# A Strand, a Helix and a Cysteine Between Them: Recognizing a DUF1876 Domain

The most distinctive residue of this site is a cysteine, set midway along a target strand where nonpolar and polar side chains alternate. The target is a DUF1876 domain-containing protein from Actinomycetes.

Target sequence: MKQEVMTAMETIVGCDIEMEFRELGPLTEAVVRLRMHDGTEILAQGRANRNPDDPAQPRVGEEIAAARALNNLAHRLISKAGGDIEEVTHAKAHLVM

That residue, Cys15, has Val13 and Ile17 for neighbors on a strand that runs from Met9 to Phe21. Beside the strand lie target helices that offer both charge (Arg59, Glu62, Glu63) and nonpolar surface (Ala67, Leu70, Ala74, Ile78). The binder was a minibinder of 84 residues. Structures and binding effects alike were computed here, never measured.

Starting binder: DEEESVTLEITIRVSSRGKSMRITVRVKFDSNGNIVSVSRDAYPSDGDKEFAKNIAKSLIDALRKLAKSGKSKFLKLLIKLLAS

Structure prediction before any mutation:
């Protein structure tokens, strides 16, 4: 029986990221950590160099470093997910041969 | 079924200059992995509102780049990884 019920299925997935900063002279480094449910942590870093001729604006360096760290975190998540799938697919392809 | 959507609720705890803040970003994806909505709840002290806004924007932009990759299965894999 086909029902035209407008039930929208929504799944909510939560995760926590910890972000902290280091200052190394004109260099700002952001470190991000994502903790998964199984206790595994994925780490990523991003860096920003301040032009010594610019006025000191610590928030600008932090924002740039954070943007780079979050992009790198996203990339590492993709690599981890792709690796897990490739392992399973490799085993199946071996059996099909 | 075909209208299944997923919301990532991401909480970032930021530690900077002896202060900490908590930023929550919610990104809703459709079943094809397209972003259909974003929202932000930021709680900072008054002096950190722009900083928190920019951090949240950076997370959202990173997720937008992933969604643009056109790999709808990526979203399912990511959710499985994060929810496990």
């Amino acid at each position: 029986m086909k029902q035209e019920v407008m039930t929208a299925m929504e799944t909510i997935v939560g995760c926590d990221i910890e972000m902290e900063f280091r200052e190394l002279g004109p260099l700002t480094e952001a470190v991000v950590r994502l903790r998964m449910h199984d206790g595994t942590e994925i780490l990523a870093q991003g860096r920003a160099n301040r032009n010594p001729d610019d006025p000191a604006q610590p928030r600008v360096g932090e924002e740039i470093a954070a943007a780079r760290a979050l992009n790198n975190l996203a990339h590492r998540l993709i690599s981890k997910a792709g690796g897990d799938i490739e392992e399973v697919t490799h085993a199946k392809a071996h059996l099909v041969m | 079924d075909e209208e299944e959507s997923v919301t990532l609720e991401i909480t970032i705890r930021v530690s900077s200059r002896g202060k900490s803040m908590r930023i929550t970003v919610r990104v809703k994806f459709d079943s094809n992995g397209n972003i259909v909505s974003v929202s932000r709840d930021a709680y900072p002290s008054d002096g950190d509102k722009e900083f928190a806004k920019n951090i949240a924007k950076s997370l959202i932009d990173a997720l937008r780049k992933l969604a643009k990759s056109g790999k709808s299965k990526f979203l399912k894999l990511l959710i499985k990884l994060l929810a496990s």

In the starting model, the binder's first strand paired backbone to backbone with the target strand. Its first helix lay against the target's helices, and its second helix reached Val13, Cys15 and Leu34 through Leu82. Each variant below was built on the best design so far, which at the outset was this one.

## The paired strands and the arginine corner

The first variant carried I10V and S84N. Binder Ile10, in the first strand, packed on target Cys15 and Ile17, while Ser84, at the chain's end, made only light contact with His37 and Asp38. The effect of the pair on target engagement was predicted to be comparable to that of the starting design, which was kept. Val10 held both of its predecessor's partners, and Asn84 had no steady contact. Valine is nonpolar and only slightly smaller than isoleucine, which probably explains the tolerance.

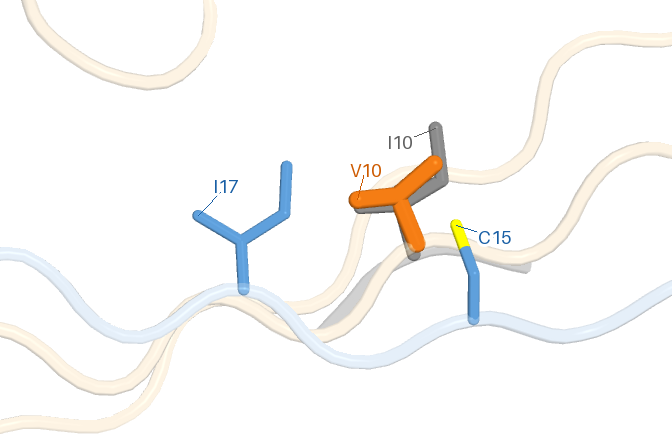
Close-up of I10V with target residues Cys15 and Ile17; the old side chain is gray, the new one orange and the target blue. Each close-up shows one of several predicted models, with close polar atoms joined by dashes; the description keeps to bonds found in a majority of the models.

The next variant combined T7Y, S15W and S84H. Binder Thr7 hydrogen-bonded to target Glu10, packed on it, and paired through its backbone with Thr11 and Val13. Ser15 paired with Met19, and Ser84 again touched His37 and Asp38 lightly. This variant was flagged as probably indistinguishable from the best design so far, which stayed in place. Tyr7 lost the hydrogen bond to Glu10 but packed on Glu10 and Ile12, and the backbone pairing at both strand positions survived. That preserved pairing may be why two large aromatic residues made so little difference.

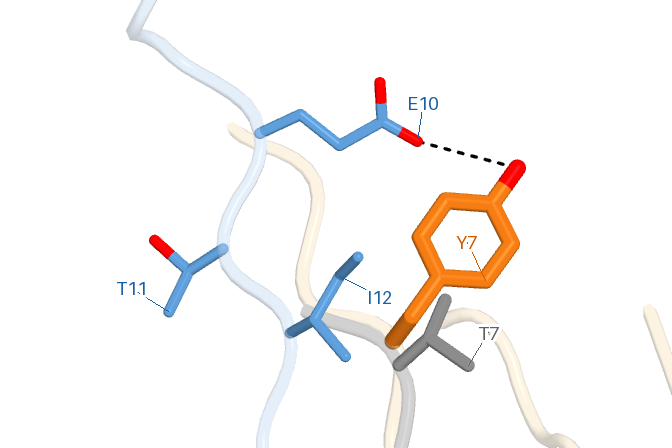
Close-up of T7Y with target residues Glu10, Thr11 and Ile12.

I12Y and R17E came together next. Binder Ile12 packed on target Ile17. Arg17, in the loop after the strand, sat near target Arg59, like charge facing like. Put simply, the model expected this binder to stick to the target far less tightly, and the edits were dropped. Yet Tyr12 packed on Ile17 and Leu70, and Glu17 formed a salt bridge with Arg59 while sitting close to the like-charged Glu62. The contacts do not account for so large a loss, and the two edits cannot be separated.

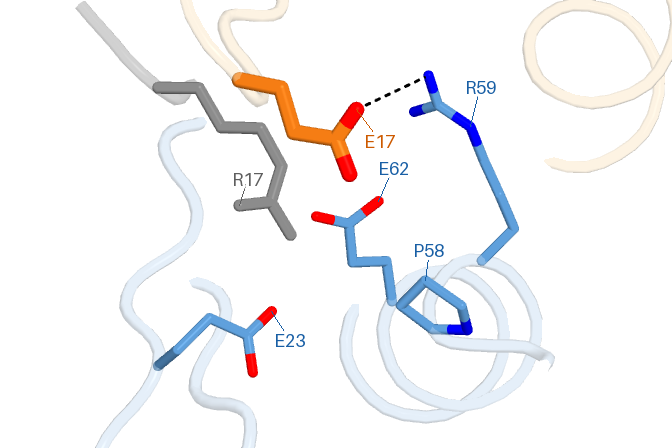
Close-up of R17E with target residues Glu23, Pro58, Arg59 and Glu62.

Another strand variant paired E9Q with I10V. Binder Glu9 met the target through backbone hydrogen bonds to Val13 and Cys15, and Ile10 packed on Cys15 and Ile17. The sequence containing both edits was predicted to bind with unchanged tightness, and the best design so far remained the starting one. Gln9 kept the same backbone bonds and Val10 the same packing. Losing the charge at position 9 probably mattered little because the contacts there ran through the backbone.

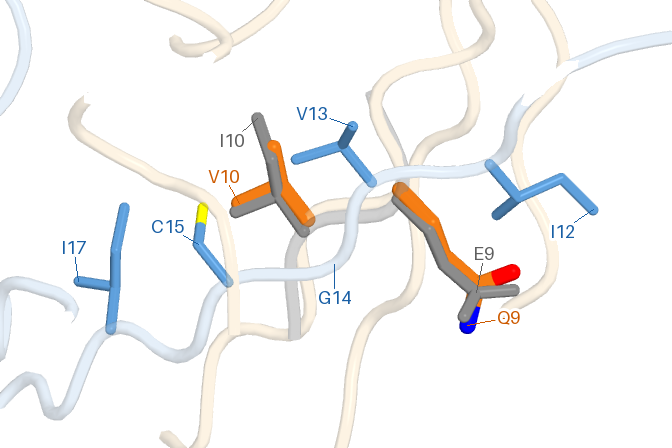
Close-up of E9Q and I10V with target residues Ile12, Val13, Gly14, Cys15 and Ile17.

I12V, R17Y and I55G formed a triple variant. Ile12 packed on target Ile17, Arg17 lay near Arg59, and binder Ile55, in the first helix, packed on Met19. From what the model said, the combination likely diminished binding, and by a large margin, so it was not carried forward. The model settled on no trustworthy placement for this variant, so its new contacts cannot be read. Glycine has no side chain with which to cover Met19, a plausible contributor, though no single edit can be blamed.

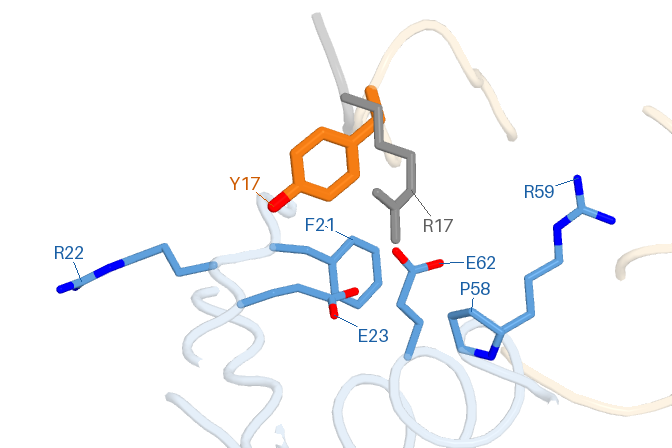
Close-up of R17Y with target residues Phe21, Arg22, Glu23, Pro58, Arg59 and Glu62.

## The helix face

L66I was joined by S84N. Binder Leu66, in the first helix, packed on target Ala74 and Ile78, and Ser84 made its usual light contact with His37 and Asp38. The pair can be thought of as a neutral edit for predicted binding, and the best design so far was unchanged. Ile66 kept both partners, while Asn84 again found no steady one. Leucine and isoleucine match in size and nonpolar character, so the exchange was probably an easy one.

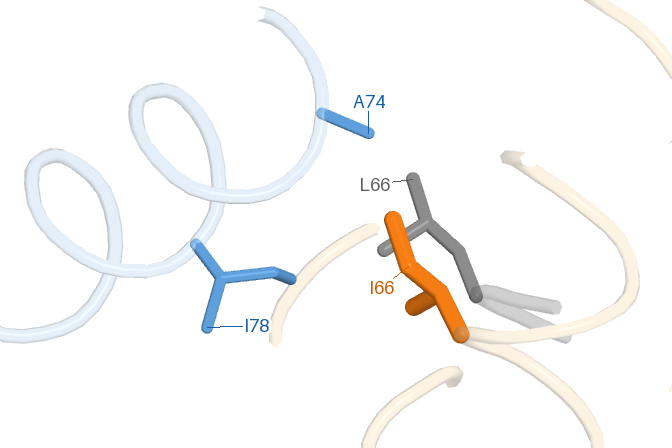
Close-up of L66I with target residues Ala74 and Ile78.

I10L, A62I and A83V followed as a set. Ile10 packed on target Cys15 and Ile17. Binder Ala62, in the first helix, lightly touched Leu70, Asn71 and Ala74, and Ala83 lightly touched Val13 and His37. The predicted effect on target engagement was comparable to that of the best design so far, which was retained. Ile62 now packed on Leu70 and Asn71, and Val83 on Val13. Against that, Leu10 lost Ile17, binder Leu59 lost Leu70, and Leu66 lost Ala74. Gains and losses may simply have offset each other.

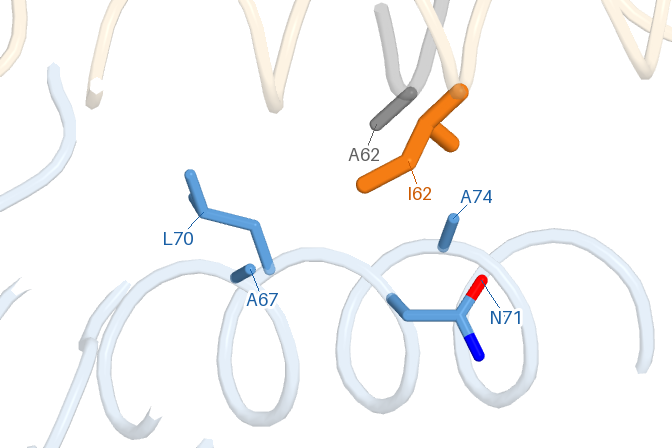
Close-up of A62I with target residues Ala67, Leu70, Asn71 and Ala74.

L8R and R17T were tested together. Binder Leu8, in the strand, packed on target Val13, and Arg17 faced the like charge of Arg59. The variant was flagged as probably much looser than the best design so far and was set aside. Arg8 still packed on Val13, but Thr17 had no steady contact. Nearby, Ser5 lost its backbone bond with Thr11, Thr7 its hydrogen bond to Glu10, and Ser16 its hydrogen bond to Arg59. A charged side chain probably suits Val13 less well than leucine does, though R17T may share the cost.

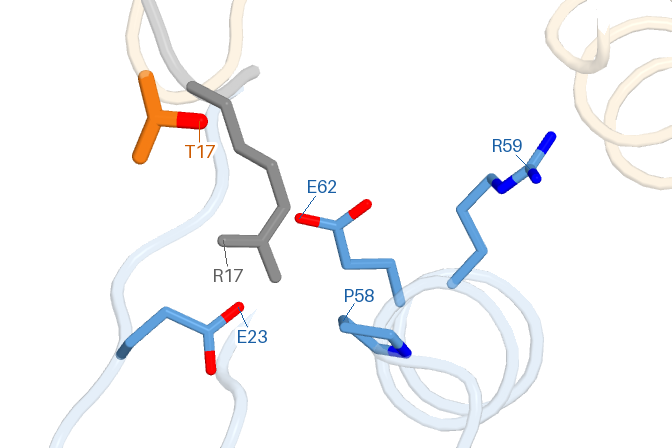
Close-up of R17T with target residues Glu23, Pro58, Arg59 and Glu62.

E4Q, L59N and L66K came as another triple. Binder Glu4, ahead of the strand, lightly touched target Met9 and Thr11. Leu59 packed on Leu70, and Leu66 on Ala74 and Ile78. Put simply, this binder was expected to stick to the target far less tightly, and the edits were discarded. No reliable placement emerged, so the new contacts are unknown. Polar asparagine and charged lysine are likely poor substitutes for leucines facing nonpolar residues, but the shares of the three edits remain unresolved.

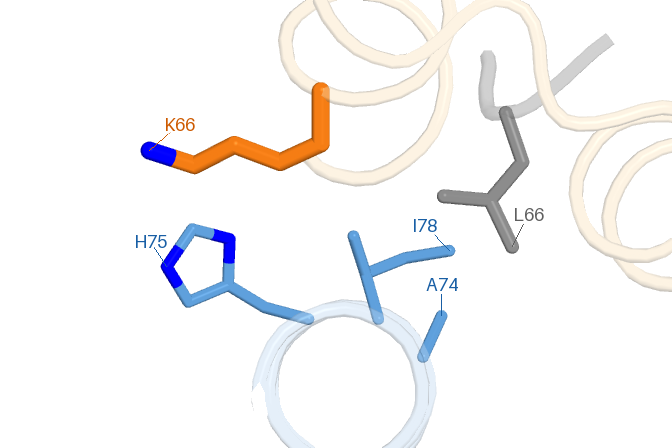
Close-up of L66K, with the variant laid onto the earlier design's pose, and target residues Ala74, His75 and Ile78.

R17K, S58D and A83N were combined next. Arg17 lay near target Arg59, binder Ser58 in the first helix packed on Ala67, and Ala83 lightly touched Val13 and His37. The sequence containing these edits was predicted to bind more loosely, and it was not kept. Asp58 still packed on Ala67, while Lys17 and Asn83 had no steady contacts. A negative charge against an alanine is probably unfavorable, but the three edits were never separated.

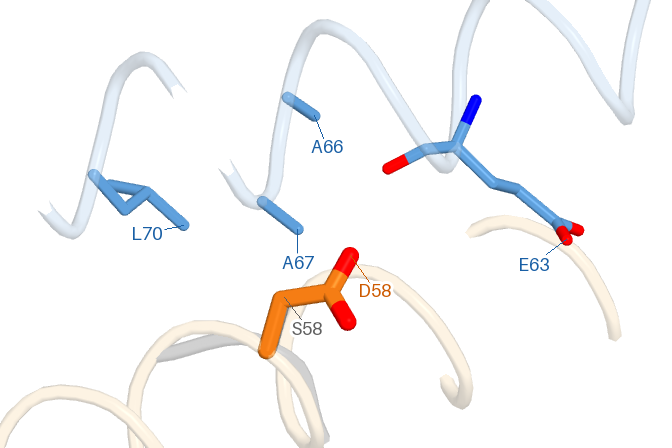
Close-up of S58D with target residues Glu63, Ala66, Ala67 and Leu70.

## The cover over Cys15 and the helix ends

E4D, G70L and L82F made up the next variant. Glu4 lightly touched target Met9 and Thr11, and binder Gly70, at the end of the first helix, had no steady contact. Leu82, in the second helix, packed on Val13, Cys15 and Leu34. From what the model said, the trio likely enhanced binding, and it became the best design so far. Phe82 kept all three partners and added Met36 and Leu77. Leu70 lightly touched Ile78, and Asp4 had no steady contact. The larger aromatic ring probably covered more nonpolar surface, although credit belongs to the set.

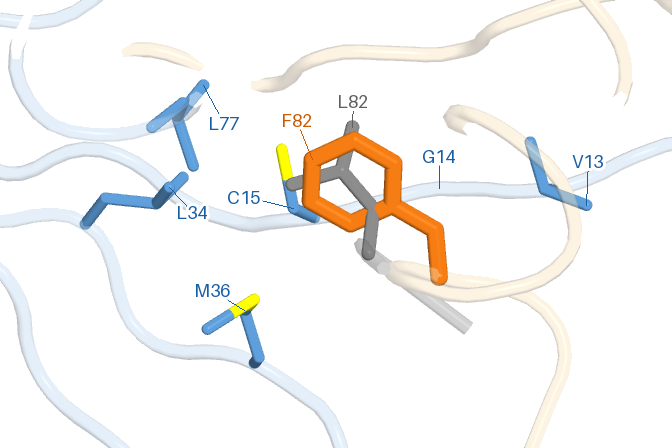
Close-up of L82F with target residues Val13, Gly14, Cys15, Leu34, Met36 and Leu77.

On this new background came E3G, I12L and F74A. Binder Glu3 lightly touched target Ala8 and Met9, Ile12 now packed on Ile17 and Met19, and Phe74 in the second helix had no steady contact. The set can be thought of as neutral for predicted binding, and the best design so far stood. Leu12 kept Ile17 but not Met19, Gly3 still brushed Ala8, and Ala74 touched nothing steadily. Phe74 probably had little to lose, having had no steady partner.

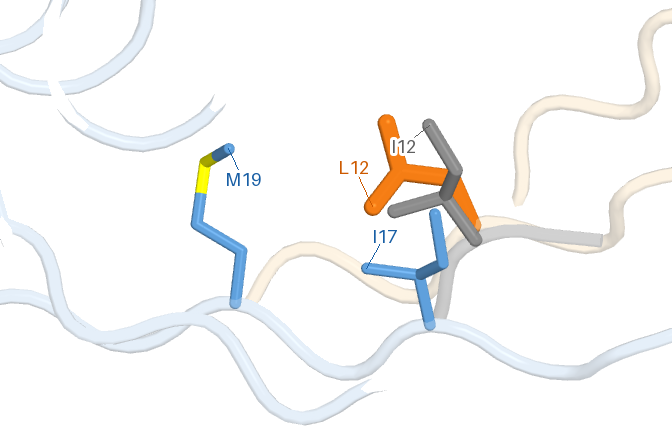
Close-up of I12L with target residues Ile17 and Met19.

S5T and K65L were introduced together. Binder Ser5, at the start of the strand, shared a backbone hydrogen bond with target Thr11, and Lys65 in the first helix lightly touched Asn71. The predicted effect on target engagement was an improvement over the best design so far, and both edits were carried forward. Thr5 paired through its backbone with Met9 as well as Thr11, and Leu65 packed on Ala74 and His75. Nonpolar leucine probably suits Ala74 better than charged lysine, but the edits' shares are unknown.

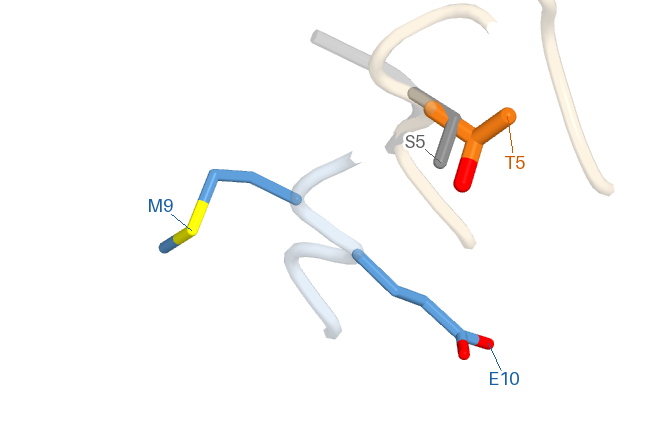
Close-up of S5T, with the old binder laid onto the new pose, and target residues Met9 and Glu10.

## The strand core and its flanks

I10A, I12R and I55V altered three nonpolar positions at once. Ile10 packed on target Cys15 and Ile17, Ile12 on Ile17 and Met19, and Ile55 on Met19. The variant was flagged as probably far looser than the best design so far and went no further. The model gave no dependable placement from which to read contacts. A charged arginine in place of Ile12 is a likely contributor, given its nonpolar partners, but the other edits cannot be cleared.

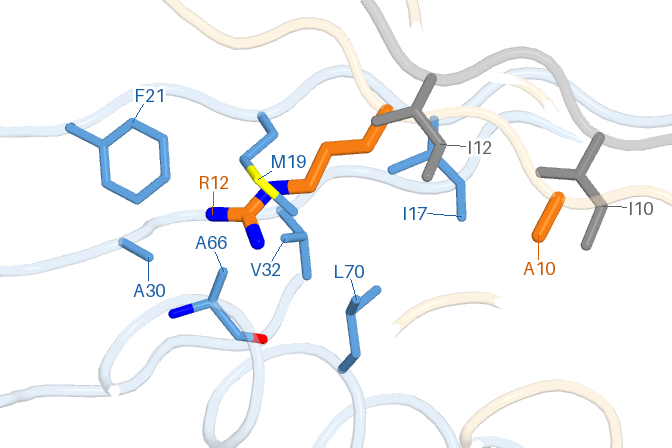
Close-up of I12R and I10A, with the variant laid onto the earlier design's pose, and target residues Ile17, Met19, Phe21, Ala30, Val32, Ala66 and Leu70.

I12L returned, this time with A83S. Ile12 packed on target Ile17 and Met19, and Ala83 lightly touched Val13 and His37. Put simply, this binder was expected to stick to the target just as before, and the best design so far did not change. Leu12 kept both partners, while Ser83 had no steady contact. Leucine probably passed because it is as large and as nonpolar as isoleucine.

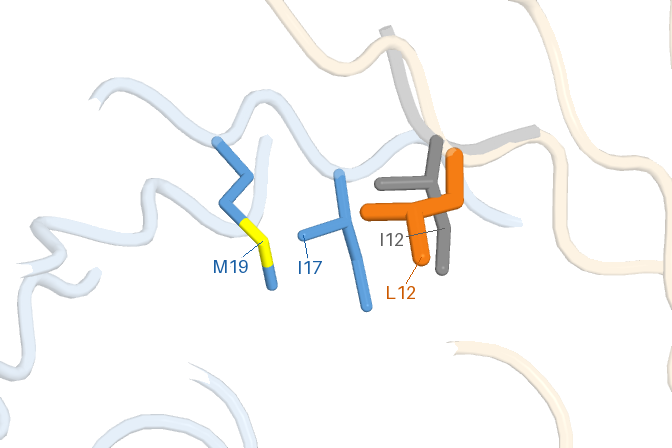
Close-up of I12L with target residues Ile17 and Met19.

E3A, L66F and K80E were then combined. Glu3 lightly touched target Ala8 and Met9, Leu66 packed on Leu77 and Ile78, and binder Lys80 in the second helix lightly touched Asp84. The sequence containing them was predicted to bind more loosely, and it was rejected. Phe66 kept both partners, Ala3 lightly touched Met9, Glu10 and Thr11, and Glu80 had no steady contact. Replacing a positive charge near Asp84 with a negative one may have contributed, but the contacts do not settle the matter.

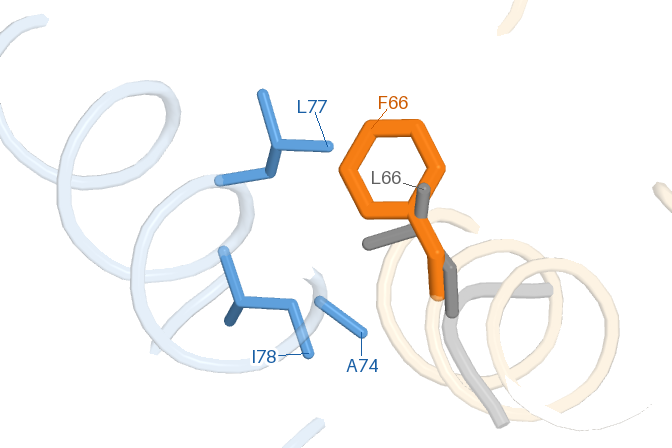
Close-up of L66F with target residues Ala74, Leu77 and Ile78.

F82I was accompanied by S84N. Phe82 packed on target Val13, Cys15, Leu34 and Met36, and Ser84 lightly touched His37. From what the model said, the pair likely diminished binding, and the best design so far was kept. Ile82 lost that packing and instead shared a backbone hydrogen bond with His37, to which Asn84 also bonded through its backbone. The lost nonpolar cover probably mattered most, since S84N had twice appeared in variants predicted to be neutral, though on the earlier background.

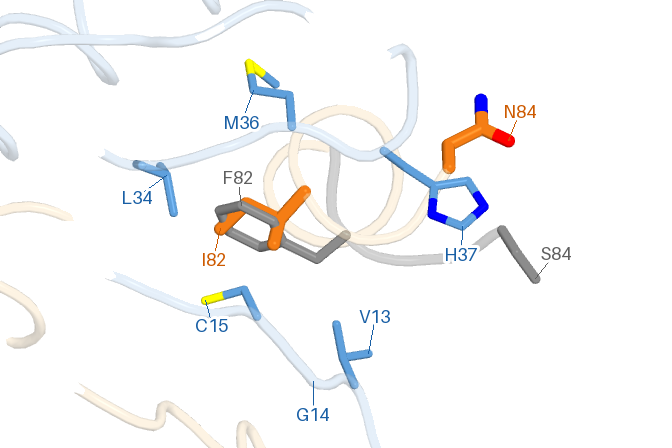
Close-up of F82I and S84N with target residues Val13, Gly14, Cys15, Leu34, Met36 and His37.

## The assembled interface

The overall best design was therefore the one carrying E4D, S5T, K65L, G70L and L82F, predicted to bind more tightly than the starting design.

Best design: DEEDTVTLEITIRVSSRGKSMRITVRVKFDSNGNIVSVSRDAYPSDGDKEFAKNIAKSLIDALRLLAKSLKSKFLKLLIKLFAS

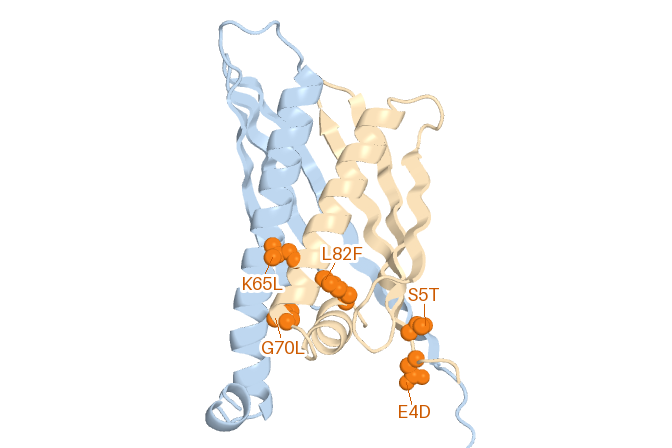
The whole complex, with the target in pale blue, the binder in pale orange, and the side chains that differ from the starting design as orange spheres.

## What this target wants from a binder

The predictions favor a binder strand, roughly residues 5 to 16, that pairs its backbone with target residues Met9 to Phe21. Along it, positions 8, 10 and 12 call for nonpolar side chains. Valine and leucine were tolerated at position 10, and leucine twice at position 12. Tyrosine, valine and arginine at position 12 appeared only in variants with large predicted losses, always alongside other edits. Positions 7, 9 and 15 looked more permissive in the few exchanges tried.

Over Cys15, the predictions favor phenylalanine at position 82, where it also covers Val13, Leu34 and Met36. Both leucine and isoleucine fared worse there, though never in isolation. On the first helix, they favor isoleucine at 55, leucine at 59 and 65, and leucine or isoleucine at 66. Phenylalanine at 66 belonged to a weaker variant, and lysine to a much weaker one. Serine at 58 is the safer choice against Ala67, as aspartate came with a loss.

Arginine at position 17 is best left alone: glutamate, tyrosine, threonine and lysine all accompanied predicted losses, and in the best design it forms a salt bridge with target Glu62. Above all, the predictions advise against placing charged or polar side chains where the target offers Val13, Ile17, Leu70 or Ile78.